Minibinder design against the LktB peptidase C39 domain

The target is the peptidase C39 domain of LktB, the leukotoxin translocation ATP-binding protein of Mannheimia haemolytica: MEANHQRNDLGLVALTMLAQYHNISLNPEEIKHKFDLDGKGLSLTSWLLAAKSLALKAKHIKKEISRLHLVNLPALVWQDNGKHFLLVKVDTDNNRYLTYNLEQDAPQILSQDEFEACYQGQLILV

The starting design is a 66-residue minibinder: SGEEEIAELLSEGTPEEIAENRRILRFLRVVAEALGGGESTTALLVSVLRRLNESARRRRKKKKNQ

Structure prediction before any mutation:
């Protein structure tokens, strides 16, 4: 369970990328040690506390799909099952979504139906 | 080439489109660095962005030729 911690905690992977995007470097093992209290990955509360400890201004919101074009991106799509992903661009002209799949380490263009099938309504804005 | 695709994304389009592409390209570079992939990983990620923007890019090329 200790091997490949960063890949087993998609929230930690996302935090590392979003922090770097905002010119903040972090040590993933230090963050995990301080904030992953049960060893099962960062909870939503711990994720927000970890971001705060880095002076990264993060805000958890609920946002319906029809309003995602108004959101500052990239943002973290928070999933209750831990399969978080990044939302990078909303293509309103074609009802498509450029995402980054943290589990597969790959960008994806999702159709409206594909995005609706996985989106649970929660974002972390940074 | 990937460099040519990046140059198009950063120079062609409305100011709003160019600014959005700049933000996305900067983020994609962060992703490529995290993966250890360098230039070839960046090129793959950029090609996805270009495919998403295909209709706008096609319209811009048509105007340029008029």
């Amino acid at each position: 369970m200790e091997a490949n911690h960063q890949r087993n905690d998609l929230g930690l992977v996302a935090l590392t990328m979003l922090a770097q995007y905002h010119n903040i470097s972090l040590n993933p093992e230090e963050i995990k040690h301080k904030f992953d209290l049960d060893g099962k990955g960062l909870s939503l509360t711990s994720w927000l506390l970890a971001a705060k400890s880095l002076a990264l201004k993060a805000k958890h919101i609920k946002k319906e799909i029809s309003r995602l074009h108004l959101v500052n991106l990239p943002a973290l799509v928070w999933q209750d099952n831990g399969k978080h992903f990044l939302l990078v661009k909303v293509d309103t002209d074609n009802n498509r979504y450029l995402t980054y799949n943290l589990e597969q380490d790959a960008p994806q263009i999702l159709s409206q139906d594909e995005f609706e099938a996985c989106y649970q309504g929660q974002l972390i804005l940074v | 080439s990937g460099e040519e695709e990046i140059a198009e994304l950063l120079s062609e389009g409305t100011p709003e489109e160019i600014a959005e592409n700049r933000r996305i390209l900067r983020f994609l570079r962060v992703v490529a660095e995290a993966l250890g992939g360098g230039e070839s990983t960046t090129a793959l990620l950029v090609s996805v962005l270009r495919r998403l923007n295909e209709s706008a890019r096609r319209r811009r090329k048509k105007k340029k030729n008029q």

The site combines a largely hydrophobic patch (target M17, Y21, P74, L86, V88, L98, Y100, P107 and I109) with charged residues (target K89, D91, R96 and D105). On the binder's second helix, I24, F27, V30 and V31 lie against the patch, R26 hydrogen-bonds to the backbone of target Y21, and E20 forms a salt bridge with target K89. The third helix adds L45, V48 and L52 around target L98, P107 and I109.

All structures here are computed, and every verdict on binding comes from a prediction about the interface, not a measurement. Each step makes one or more swaps in the incumbent, the best design so far. Residues belong to the binder unless marked as the target's.

Step 1 is L35R, and predicted affinity is about the same. The leucine, on the second helix, rests against target D105. Arginine keeps that contact and adds a salt bridge and a hydrogen bond to the aspartate's backbone. The charges are complementary, but the cost of taking them out of water may cancel the benefit. The starting design remains the incumbent.

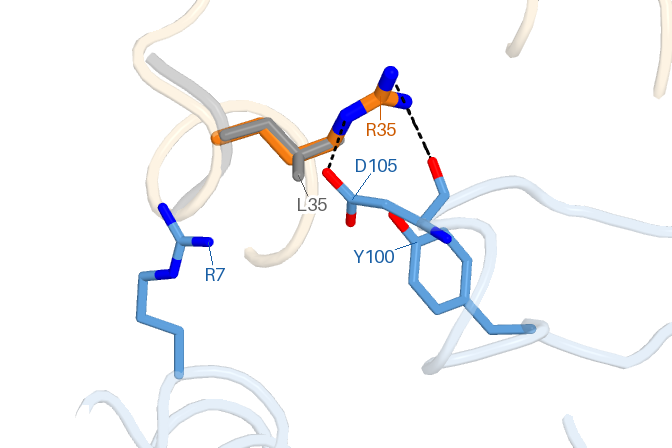
L35R with target R7, Y100 and D105, showing the old side chain in gray, the new one in orange and the target's residues in blue. Throughout, dashed lines are the polar contacts of just the one model drawn; a bond that most other predictions lack is treated as absent in the text.

Step 2, S40E, is a predicted gain. Neither serine nor glutamate at this third-helix position makes lasting contact with the target. Farther along the helix, R59 now meets target D93 and hydrogen-bonds to target N94. The effect may be indirect, perhaps because glutamate favors a helix more than serine does. E40 is carried forward.

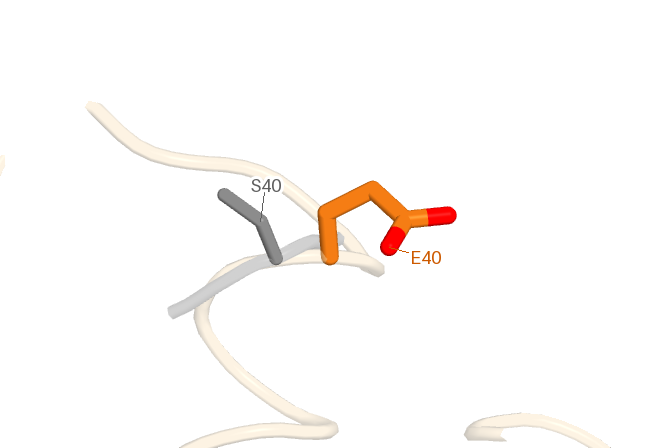
S40E, with no target residue near enough to be drawn.

Step 3 combines N21Y/R23M/R59L, and the design is far less likely to bind, by the model. N21 and R23, on the second helix, only graze target K89 and Y21, respectively, while R59 has a hydrogen bond to target N94 that a leucine side chain cannot make. The variant cannot be placed reliably on the target, and no single swap can be blamed. All three are dropped.

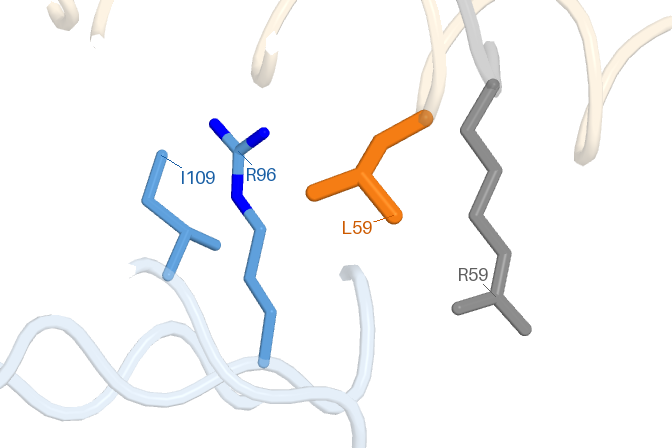
R59L with target R96 and I109, the old binder overlaid on the new pose.

In step 4, R26T/F27Q, predicted affinity decreases sharply. In the incumbent, F27 nestles among target Y21, P74, L86 and V88, and R26 lies along the same tyrosine and bonds to its backbone. The variant has no dependable docked position. Glutamine is probably too polar for that hydrophobic cluster and threonine too short to stand in for arginine, though their effects are not separated. The incumbent stays.

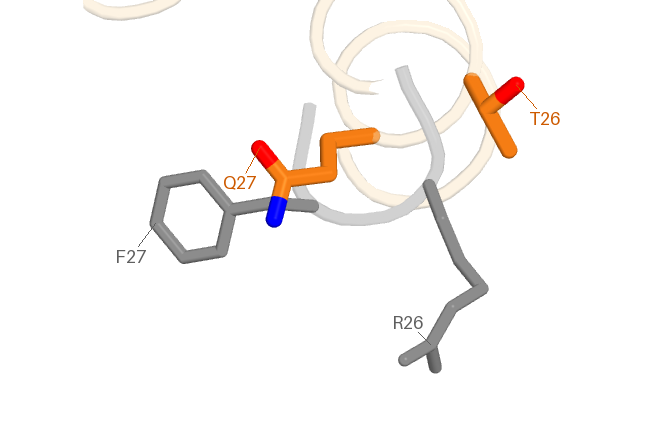
F27Q and R26T, the old binder overlaid on the new pose, with no target residue within drawing range.

Step 5, E20Y/R26Y/R59K, brings a large predicted loss. The swaps remove the acid that pairs with target K89 and replace the arginines that hydrogen-bond to target Y21 and N94. Lysine preserves the charge at position 59, but with less reach and fewer hydrogen-bond donors. The model is unsure where this binder sits, plausibly because several polar anchors change at once. Nothing is kept.

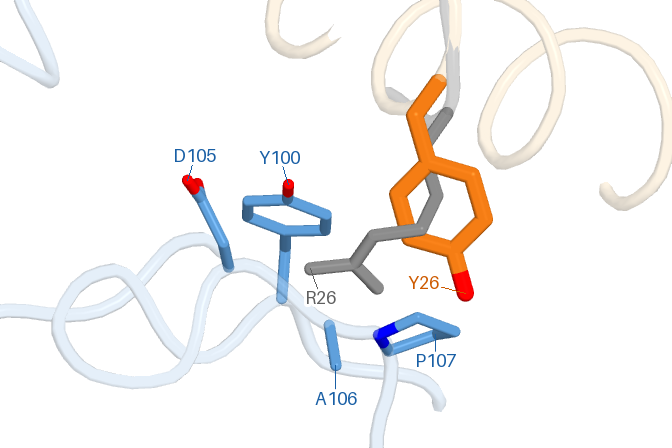
R26Y with target Y100, D105, A106 and P107, the old binder superimposed on the new pose.

Step 6 pairs L35R/S55D and is predicted to be harmless, with no real gain. R35 again forms a salt bridge and a backbone hydrogen bond with target D105, and also bonds to target Y100. On the third helix, S55 only brushes target N94, whereas D55 makes a backbone hydrogen bond with it. R59 loses its own bond to that asparagine, so gains and losses may offset each other. The incumbent is unchanged.

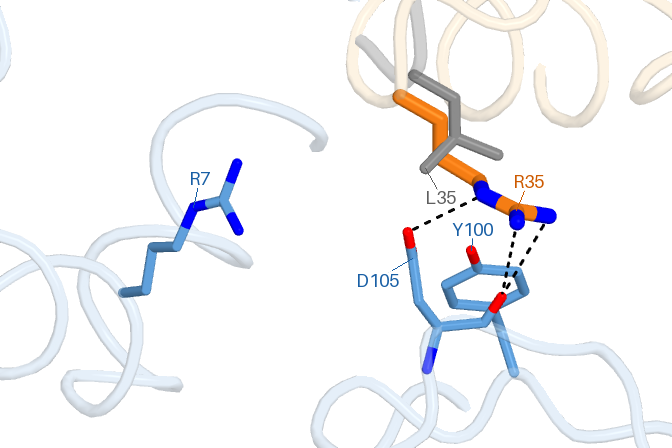
L35R with target R7, Y100 and D105.

With V48R in step 7, predicted affinity is much lower. The valine, on the third helix, sits against target P107 and I109. Arginine touches the same pair, but brings a long, charged side chain to a nonpolar surface, which is the likely problem. Elsewhere some contacts form, while F27 loses target V88 and R59 loses its hydrogen bond to target N94. Valine stays.

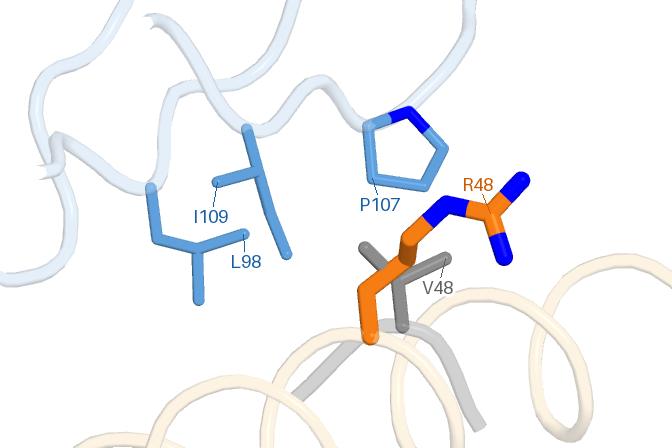
V48R with target L98, P107 and I109.

Step 8 makes S55D alone, and the swap is predicted to be harmful, though with some doubt. Here aspartate, like serine, hardly reaches target N94, and R59 slips off target D93. An added charge with no partner may be a small liability, but the contacts offer little explanation. The swap is not adopted at this step.

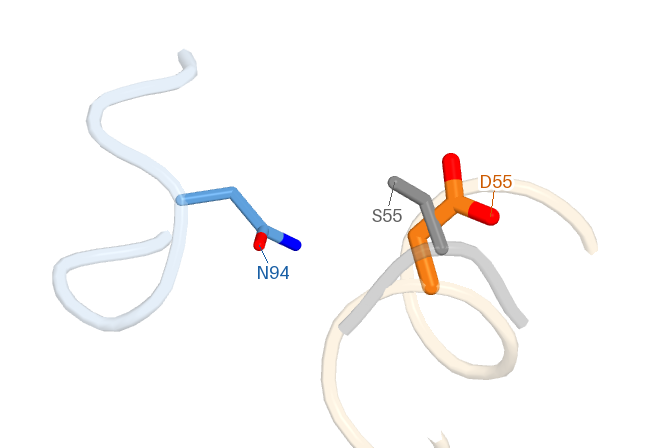
S55D with target N94.

Step 9, E12Q/A32L/S55D, makes the design more likely to bind, by the model. Position 12 is in a loop and has no stable contact before or after. On the second helix, L32 reaches target Y100, which alanine did not engage. D55 now lies against target N94 and makes a backbone hydrogen bond with it, though it also comes close to the like charge of target D91.

The binder shifts as a whole. V30, L45 and V48 lose target M17, P107 and I109, respectively, while R51 and R58 approach the like-charged target R96, and R59 approaches target K89. Leucine against an aromatic ring is a plausible source of the predicted gain, especially as S55D did not help alone, but no variant isolates it. All three swaps enter the incumbent.

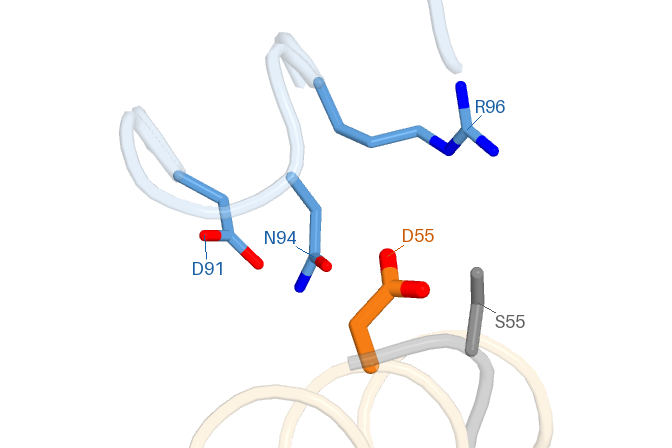
S55D with target D91, N94 and R96.

Step 10 is F27D/R58E/R59Y, which is predicted to be very harmful. Reversing the charge at position 58 could in principle ease repulsion from target R96. However, tyrosine cannot keep the salt bridge that R59 now has with target D91, and aspartate puts a charge in place of the ring seated among target Y21, P74, L86 and V88. No trustworthy placement emerges. As in step 4, losing F27 is a likely cause but not an isolated one. The swaps are discarded.

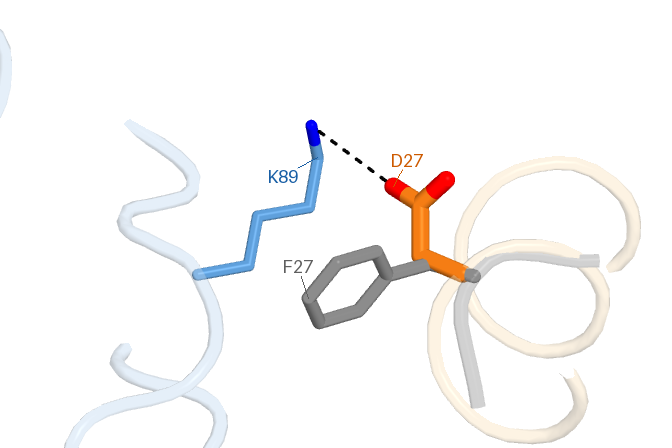
F27D with target K89, the old binder overlaid on the new pose.

In step 11, E8R/L35R, predicted affinity increases slightly. Position 8, on the first helix, has no lasting contact with the target as either residue. At position 35, leucine's packing against target D105 gives way to a hydrogen bond from arginine to that residue's backbone. L35R alone made no difference earlier, so the small gain could reflect the shifted pose, the charge reversal at position 8, or both. The pair is carried forward.

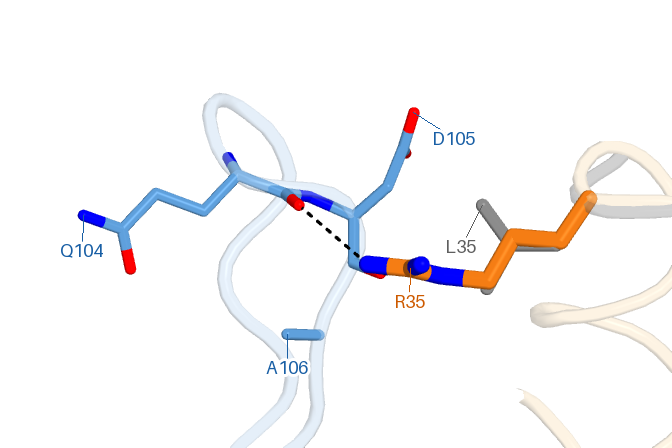
L35R with target Q104, D105 and A106.

Step 12, V31W, is a predicted loss. The valine fits against target M17 and Y100 and has a backbone hydrogen bond with the latter. Tryptophan touches both and extends to target M1, V13 and D105, but that bond disappears. V30 also loses target Q20 and Y21, and R35 loses its bond to target D105. Despite some new packing nearby, the bulky ring seems to disturb the seating of the second helix. Valine is retained.

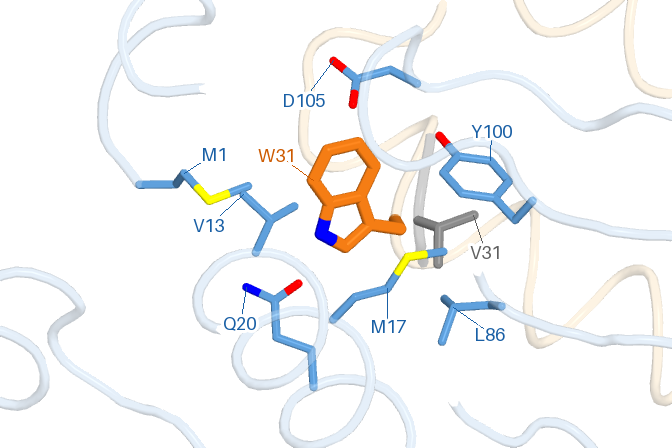
V31W with target M1, V13, M17, Q20, L86, Y100 and D105.

Step 13 makes E20L/V31I/R35E, and predicted affinity is lower. The binder docks differently: L20 meets target P28, I31 moves from target M17 and Y100 to target Y21, P74 and V88, and E35 hydrogen-bonds to target Y21. Leucine cannot form the salt bridge with target K89, and in the old pose E35 would face the like-charged target D105. Either could encourage the move, and a role for isoleucine cannot be excluded. The incumbent stands.

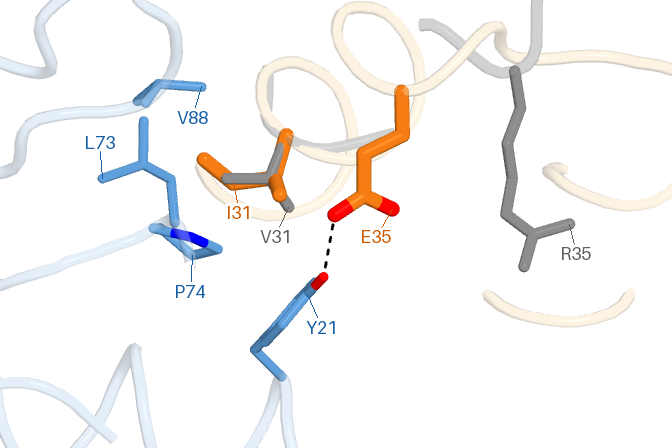
V31I and R35E with target Y21, L73, P74 and V88, the old binder superimposed on the new pose.

After E20W/R59N in step 14, the design is much less likely to bind, by the model. The salt bridges from E20 to target K89 and from R59 to target D91 are both gone. The binder takes another pose, with W20 against target R7, V13, T16 and P28, and N59 hydrogen-bonded to target N27. This suggests that one or both charge pairs help hold it in register. Neither swap is kept.

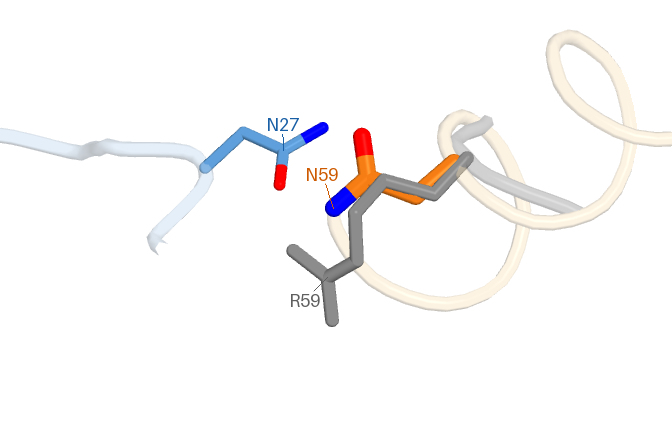
R59N with target N27, the old binder overlaid on the new pose.

Step 15, V30H, leaves predicted affinity essentially unchanged. Histidine keeps valine's contacts with target Q20 and Y21 and adds hydrogen bonds to the backbone of target M17 and Y21. R26 trades its bond to the backbone of target Y21 for one to the side chain, and K62 loses its bond to target N94. The polar contacts appear to be rearranged without net benefit, and the incumbent keeps valine.

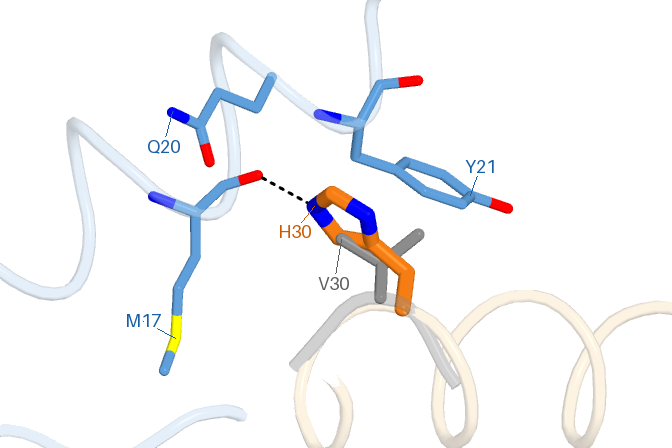
V30H with target M17, Q20 and Y21.

The best design overall is the incumbent from step 11, carrying E8R/E12Q/A32L/L35R/S40E/S55D. Its predicted affinity is far higher than the starting design's, and its interface is modelled with confidence. Its sequence is: SGEEEIARLLSQGTPEEIAENRRILRFLRVVLEARGGGEETTALLVSVLRRLNEDARRRRKKKKNQ

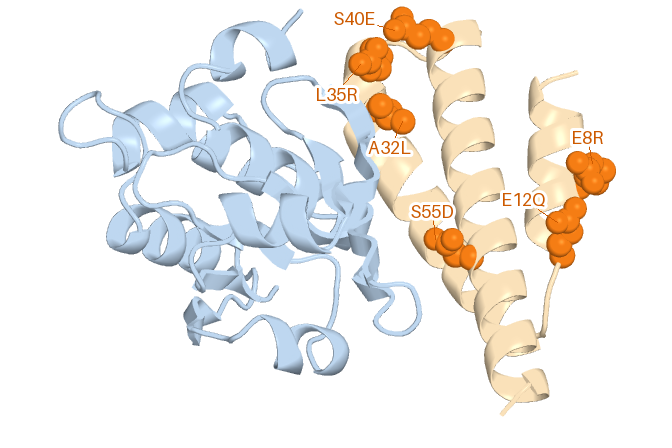
The whole final complex, with the target in pale blue, the binder in pale orange and the side chains that differ from the start as orange spheres.

Against this target, the predictions favor a hydrophobic face on two helices, with side chains sized to fit. On the second helix, that means an aromatic F27 among target Y21, P74, L86 and V88, an aliphatic I24 beside target V88, a compact V31 on target M17 and Y100, and L32 on the same tyrosine. On the third helix, nonpolar V48 covers target L98 and P107, with L52 alongside on target K89 and L98.

Around that face, the favored design pairs E20 with target K89, D55 with target R96 and R59 with target D91, while R26 and R35 donate hydrogen bonds to the target backbone at Y21 and D105. Most of these were tested in combinations, so their separate worth is uncertain. Position 30 accepts valine or histidine, position 35 accepts leucine or arginine, and glutamate is preferred to serine at position 40 despite making no direct contact. The predictions disfavor arginine at 48, tryptophan at 31, and combinations that make position 27 polar or replace E20, R26 or R59. Added contacts bring little predicted benefit when they displace those that already seat the helices.